# Fitting a helical minibinder to a blue copper domain

The site on this bacterial blue (type 1) copper domain-containing protein poses a problem of mixed chemistry. Its loops set nonpolar side chains among polar groups, and a binder must cover the former while leaving the latter with water or a hydrogen-bond partner. Every structure and outcome here is a computed prediction, not a laboratory measurement.

Target sequence: MASLTSIRGREVETKGSIPVKADKNEIAIADFSFSPKMFTVSPGATVTWINDDKVPHVISSADNQFQKSTLLQPEQSFSNTFAPGGTYSYFCSIHPRMTGKIIVK

Starting binder, 81 residues: SMVEMVLSIIQDNITLVDYYIKKPDDEDDRREFERFRRELVRFYEEAKRNGVSRDFLERLARFLDRKLDRLLEYVEEAARR

Structure prediction before any mutation:
Amino acid sequence: MASLTSIRGREVETKGSIPVKADKNEIAIADFSFSPKMFTVSPGATVTWINDDKVPHVISSADNQFQKSTLLQPEQSFSNTFAPGGTYSYFCSIHPRMTGKIIVK
Amino acid sequence: SMVEMVLSIIQDNITLVDYYIKKPDDEDDRREFERFRRELVRFYEEAKRNGVSRDFLERLARFLDRKLDRLLEYVEEAARR
Repeated sequence: MASLTSIRGREVETKGSIPVKADKNEIAIADFSFSPKMFTVSPGATVTWINDDKVPHVISSADNQFQKSTLLQPEQSFSNTFAPGGTYSYFCSIHPRMTGKIIVK
Repeated sequence: SMVEMVLSIIQDNITLVDYYIKKPDDEDDRREFERFRRELVRFYEEAKRNGVSRDFLERLARFLDRKLDRLLEYVEEAARR
């Protein structure tokens, strides 16, 4: 009869298999789009863009309201923390028709 | 301003080309990417000197679509090697 303690002991010994959780405020870059296109967060929240496309993208602030990203290769991510309330429009400068907004309120 | 935003778009496209221009072993590919870069510089200088008109923006958009599609096809092909 296998003990539940024995099973749990083996599972605990593999602690390194648990991934680090990303911030729940995530925007996916996929299919040449930002998902979601409009994203609302509280002041001080950190938003992370993750490039799930197979081509590079850039996160550029429309009015220089936040620092733009470097060239974001597939699977790379970029984060920015938004403190002042307001609407932050952004786009991909490689694909300028790709647009999005962060609403901080 | 609109001019500053357009210059930033063009500069980011130059940065993209510069990142990939040193990848090709094929001289024809390298020459094509170098020509793409020179055209971006011309757009940049035209926007600085003359500002941006609707005609300028339409020409830039068509250029970016065509040349970027070629670059991205190269990048995707190279990744399969």

Initially, the binder's first helix lies across target Pro56, Leu71, Phe91, Ser93 and Ile94, with binder Asp12 forming a salt bridge to target Lys68. The third helix reaches target Val55 and His95. Each candidate makes its changes to the binder, starting from the best design so far.

## 1. Tyr20 to Phe

Tyr20 to Phe: essentially no change in predicted binding. This first-helix tyrosine rests on target Pro56 and hydrogen-bonds to target Gln73. Phenylalanine loses the bond and only grazes the proline, suggesting that the hydroxyl contributes little. Tyr20 stays.

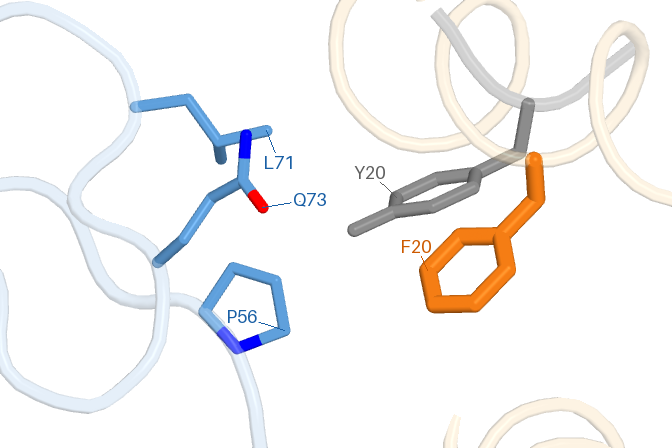
Binder Tyr20 to Phe, with the old side chain gray, the new one orange, and target Pro56, Leu71 and Gln73 blue. Here and below, any dashes link polar atoms that lie close in one sampled model; the text counts only contacts that most of the models share.

## 2. Leu16 to Lys and Leu72 to Ala

The candidate with Leu16 to Lys and Leu72 to Ala is predicted to bind far more weakly than the starting design. Binder Leu16 sits against target Pro56, Leu71 and Ile94, and binder Leu72 against target Val55. The candidate cannot be placed reliably, but burying a charge and shortening a nonpolar side chain could both be costly.

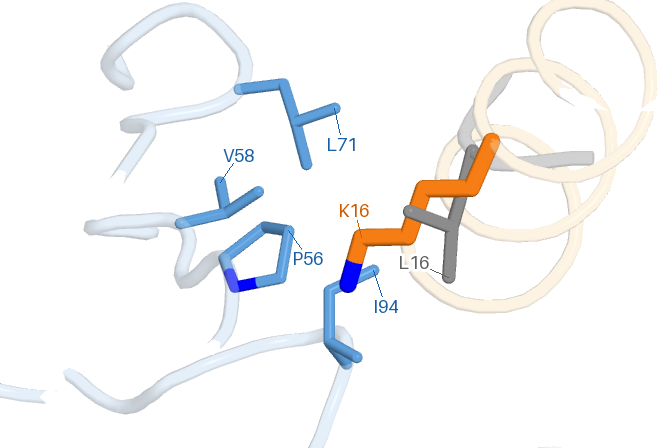
Binder Leu16 to Lys, overlaid on the earlier pose, with target Pro56, Val58, Leu71 and Ile94.

## 3. Ile9 to Phe and Asn13 to Asp

With Ile9 to Phe and Asn13 to Asp, modelled engagement of the target wanes. Binder Ile9 touches target Phe91, Ser93 and Pro96, while binder Asn13 hydrogen-bonds to the backbone of that serine. The new pose is uncertain; the ring may crowd its neighbors, or aspartate may fail to replace the amide as a hydrogen-bond donor.

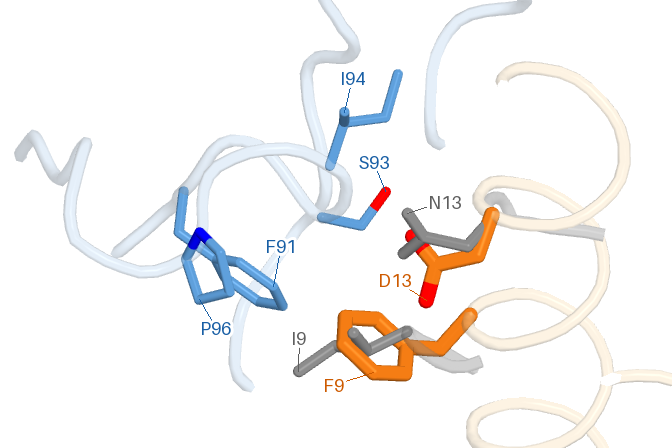
Binder Ile9 to Phe and Asn13 to Asp, with target Phe91, Ser93, Ile94 and Pro96.

## 4. Asn13 to Glu and Leu16 to Phe

Introducing Asn13 to Glu and Leu16 to Phe decreases predicted affinity. No dependable pose emerges. Glutamate may forfeit the backbone bond to target Ser93, and a rigid ring may fit poorly where leucine meets target Pro56, Leu71 and Ile94. The starting design remains the best so far.

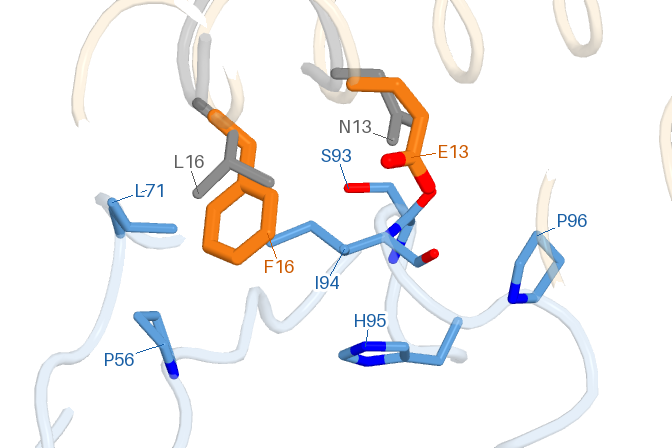
Binder Asn13 to Glu and Leu16 to Phe, with target Pro56, Leu71 and Ser93 through Pro96.

## 5. Asn13 to His and Leu72 to Tyr

Asn13 to His with Leu72 to Tyr: a far better binder in the prediction. Binder His13 keeps the backbone bond to target Ser93, adds another to target Ile94 and also leans against that residue. On the third helix, Tyr72 extends the old contact with target Val55 to target Phe32 and His95, hydrogen-bonding to the latter.

Both rings offer packing surface together with a polar group, which plausibly suits these loops, though their contributions are not separated. Binder Ile9 loses target Pro96, and binder Tyr19 loses target Leu71. Both changes carry forward.

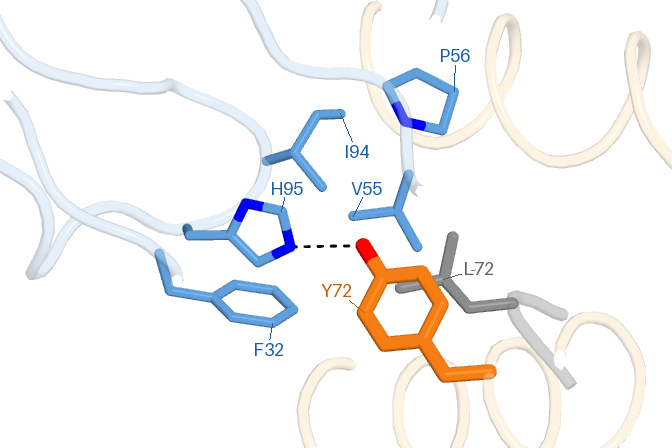
Binder Leu72 to Tyr, with target Phe32, Val55, Pro56, Ile94 and His95.

## 6. Ser8 to Gln and Leu68 to Tyr

For Ser8 to Gln with Leu68 to Tyr, computed binding is far weaker than that of the best design so far. Binder Gln8 meets target Lys68, which serine only brushed. Binder Tyr68 trades leucine's contact with target Ile94 for packing and a hydrogen bond with target His95. Meanwhile, binder His13 loses its bond to target Ser93, so the new contacts may come at the expense of the existing fit.

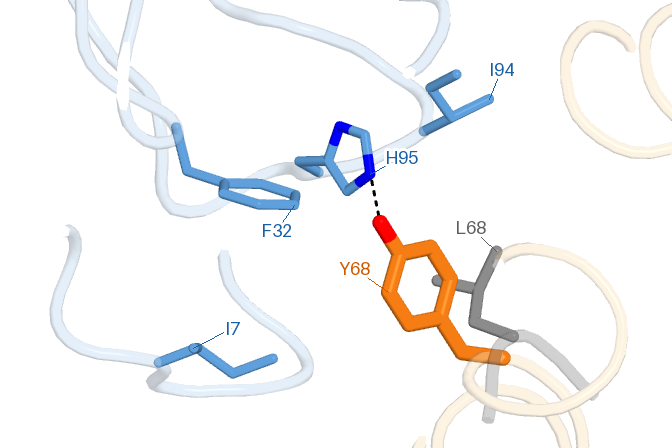
Binder Leu68 to Tyr, with the old binder overlaid on the new pose beside target Ile7, Phe32, Ile94 and His95.

## 7. Glu34 to Arg and Tyr72 to Leu

Predicted engagement by the Glu34 to Arg, Tyr72 to Leu candidate falls sharply. Binder position 34, on the second helix, has no persistent target contact in either form. Binder Leu72 touches target Val55 and His95 but loses target Phe32 and the hydrogen bond, and binder His13 loses its bond to target Ser93. Contacts gained elsewhere apparently do not compensate. This points toward the tyrosine, although the charge reversal could also matter.

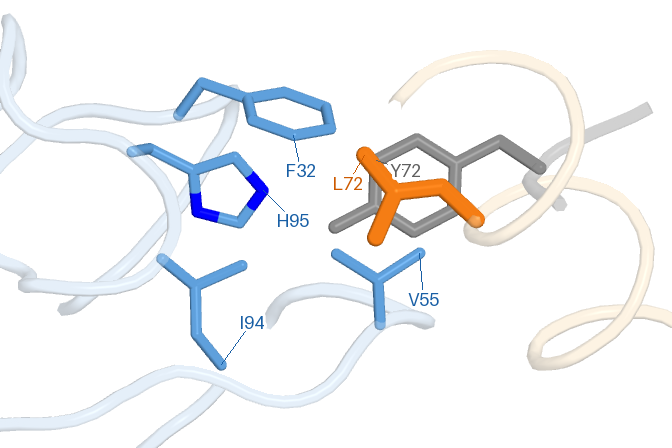
Binder Tyr72 to Leu, with target Phe32, Val55, Ile94 and His95.

## 8. Leu16 to Val

Changing Leu16 to Val lowers the binder's expected affinity. Valine still touches target Pro56, Leu71 and Ile94, so the contacts alone do not explain the loss. Its shorter, beta-branched side chain may fill the space less well or favor the helix less.

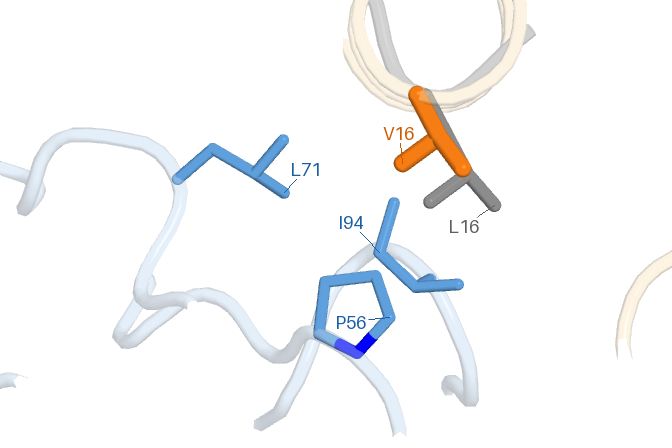
Binder Leu16 to Val, with target Pro56, Leu71 and Ile94.

## 9. Leu16 to Ala and Glu76 to Met

Leu16 to Ala with Glu76 to Met: a far worse binder, as modelled. Binder Glu76 only skims target Lys54, whereas Leu16 covers the nonpolar patch. The candidate's placement is unresolved. A methyl group is probably too small for that patch, but methionine's effect is not isolated.

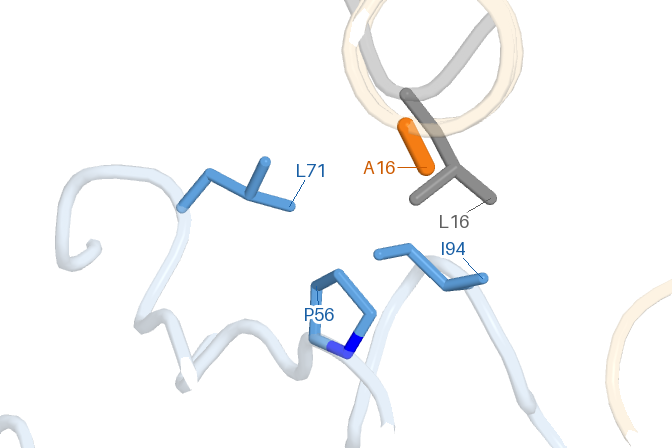
Binder Leu16 to Ala, with target Pro56, Leu71 and Ile94.

## 10. Ser8 to Tyr and Ile9 to Tyr

The candidate carrying Ser8 to Tyr and Ile9 to Tyr has much weaker predicted binding than the best design so far. Beforehand, binder Ser8 scarcely reaches target Lys68, and binder Ile9 lies against target Phe91 and Ser93. Adjacent large rings may keep the helix from seating, though there is no trustworthy pose to confirm it.

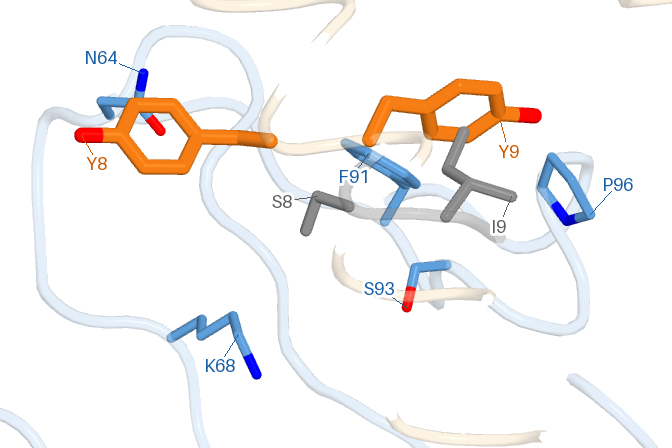
Binder Ser8 to Tyr and Ile9 to Tyr, with target Asn64, Lys68, Phe91, Ser93 and Pro96.

## 11. Asp12 to Ser and Leu16 to Tyr

With Asp12 to Ser and Leu16 to Tyr, computed engagement drops steeply. Binder Asp12 pairs with target Lys68 and hydrogen-bonds to target Ser93. The new arrangement is uncertain, but serine cannot form a salt bridge, and tyrosine brings bulk and a hydroxyl to leucine's nonpolar patch. Either could be responsible.

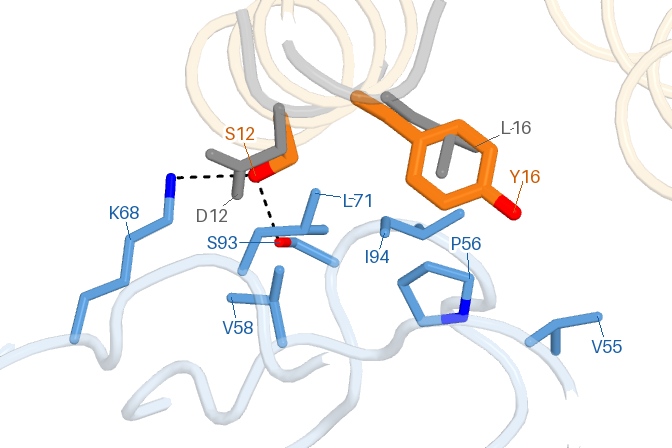
Binder Asp12 to Ser and Leu16 to Tyr, with target residues including Pro56, Lys68, Leu71, Ser93 and Ile94.

## 12. Tyr20 to Arg

Introducing Tyr20 to Arg greatly decreases predicted affinity. In the best design so far, tyrosine makes only glancing contact with target Pro56, too little to explain the loss, and the candidate has no reliable placement. The earlier tolerance of phenylalanine suggests that this position prefers an aromatic ring to a flexible cation.

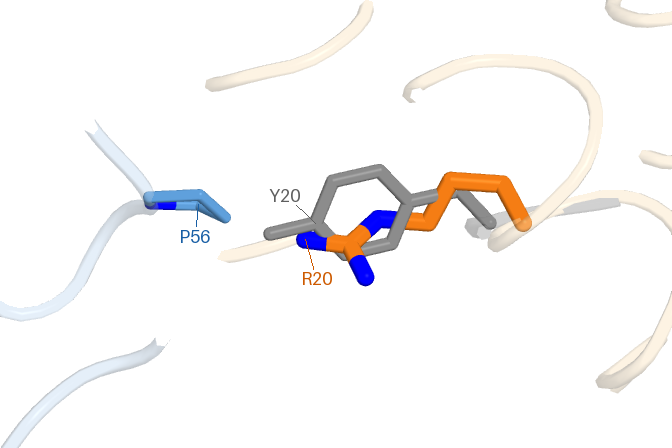
Binder Tyr20 to Arg, overlaid on the earlier pose, with target Pro56.

## 13. Thr15 to Asp and Asp65 to Ala

Thr15 to Asp with Asp65 to Ala: a better predicted binder. Binder Asp15 settles against target Leu71, which threonine hardly reached, while binder Ala65 gives up a faint contact with target Arg97.

The first helix appears to shift its grip. Its Asp12 gains target Val58 and its Tyr19 gains target Pro56 and Leu71, while its Met5 and Ile9 leave target Phe91 and its His13 loses the bond to target Ser93. Neither change can be credited alone, and both carry forward.

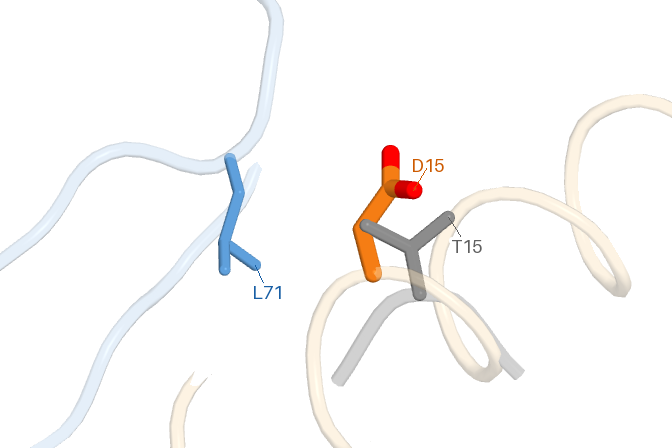
Binder Thr15 to Asp, with target Leu71.

## 14. Leu16 to Val

On this updated background, Leu16 to Val gives far weaker modelled binding than the best design so far. Valine now retains target Ile94 but misses target Pro56 and Leu71. Binder Tyr19 loses target Leu71, binder Leu68 loses target Ile94, and binder Tyr72 loses its bond to target His95. Shortening this central side chain seems to unsettle both contacting helices.

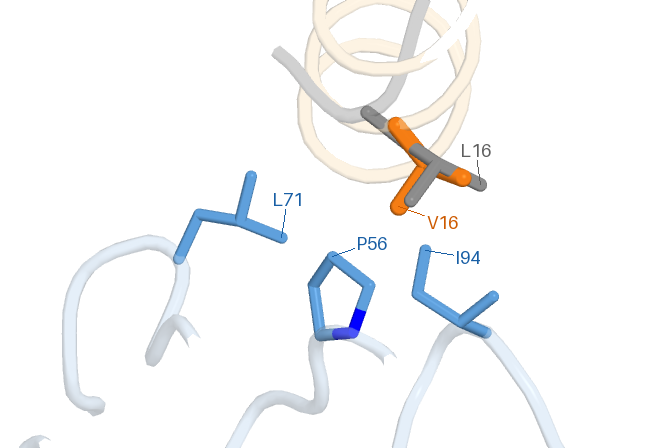
Binder Leu16 to Val, with target Pro56, Leu71 and Ile94.

## 15. Leu64 to His

Predicted engagement by the Leu64 to His candidate wanes greatly. Neither side chain holds a target contact, but binder Leu68 leaves target Ile94, and binder Tyr72 switches its hydrogen bond from target His95 to the Ile94 backbone. A polar ring may disturb the binder's own packing and reposition the third helix.

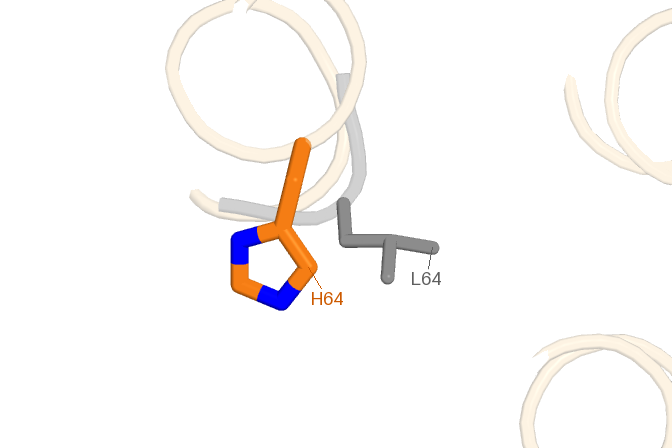
Binder Leu64 to His, with no target residue near enough to draw.

## 16. Lys67 to Met

Introducing Lys67 to Met increases computed affinity. This third-helix position has no lasting target contact before or after. Binder His13 gains packing against target Ile94, while binder Tyr19 loses target Leu71. That exchange does not clearly explain the gain, although methionine might steady the binder's fold. The change carries forward.

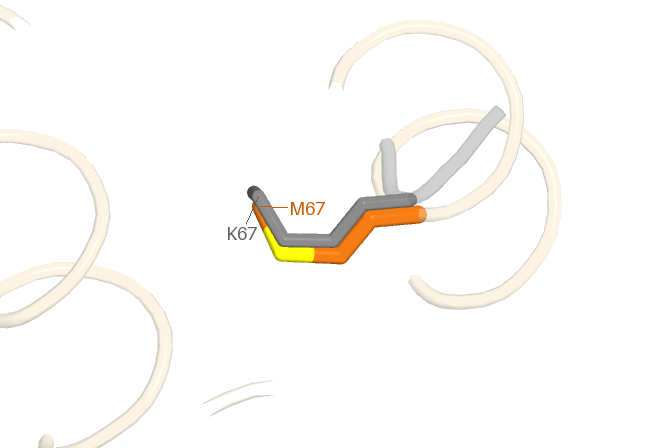
Binder Lys67 to Met, with no target residue near enough to draw.

## 17. His13 to Leu and Tyr19 to Thr

His13 to Leu with Tyr19 to Thr: a far worse binder by prediction. Binder Leu13 still meets target Ile94, while binder Thr19 replaces tyrosine's packing against target Pro56 and Gln73 with a hydrogen bond to that glutamine. The bond may be a poor substitute for the ring's surface, though losing histidine may also contribute.

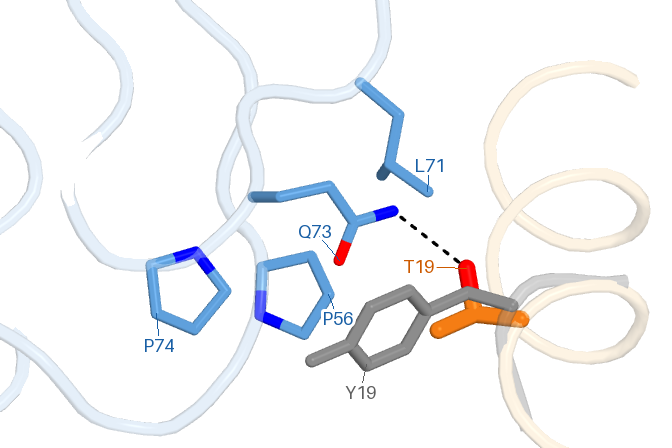
Binder Tyr19 to Thr, with target Pro56, Leu71, Gln73 and Pro74.

## The resulting design and the target's preferences

The best design overall is candidate 16, which combines Asn13 to His, Thr15 to Asp, Asp65 to Ala, Lys67 to Met and Leu72 to Tyr. Its interface is confidently modelled, and its predicted binding is far better than the starting design's.

Final sequence: SMVEMVLSIIQDHIDLVDYYIKKPDDEDDRREFERFRRELVRFYEEAKRNGVSRDFLERLARFLARMLDRLYEYVEEAARR

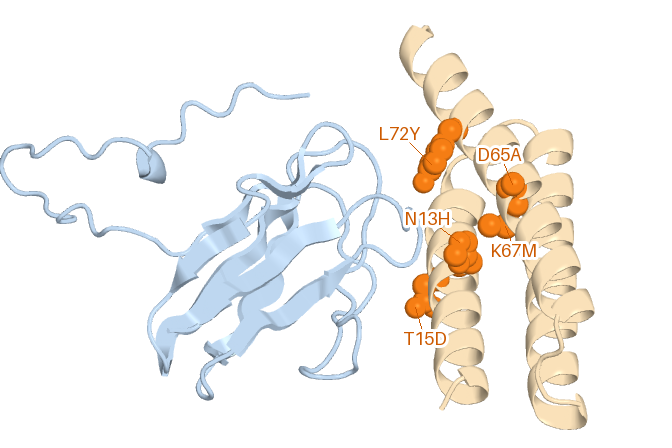
The final complex, with the target pale blue, the binder pale orange and side chains that differ from the start as orange spheres.

The predictions favor a nonpolar center, with binder Leu16 against target Pro56, Leu71 and Ile94. Valine falls short on its own, and candidates with alanine, lysine or an aromatic ring there also fare worse, though each carries another change.

Around that center, they favor an acid at binder position 12 for target Lys68 and Ser93, histidine at 13 and leucine at 68 for target Ile94, and tyrosine at 72 for target Val55 and His95. Aromatic rings at binder positions 19 and 20 cover target Pro56, and binder Asp15 meets target Leu71. Most of these preferences rest on paired changes and remain inferences.

The predictions argue against tyrosines at both binder positions 8 and 9, arginine at 20, and trading established packing for a new hydrogen bond. Away from the interface, they favor uncharged, nonpolar side chains on the binder's third helix, with leucine at 64 and methionine at 67.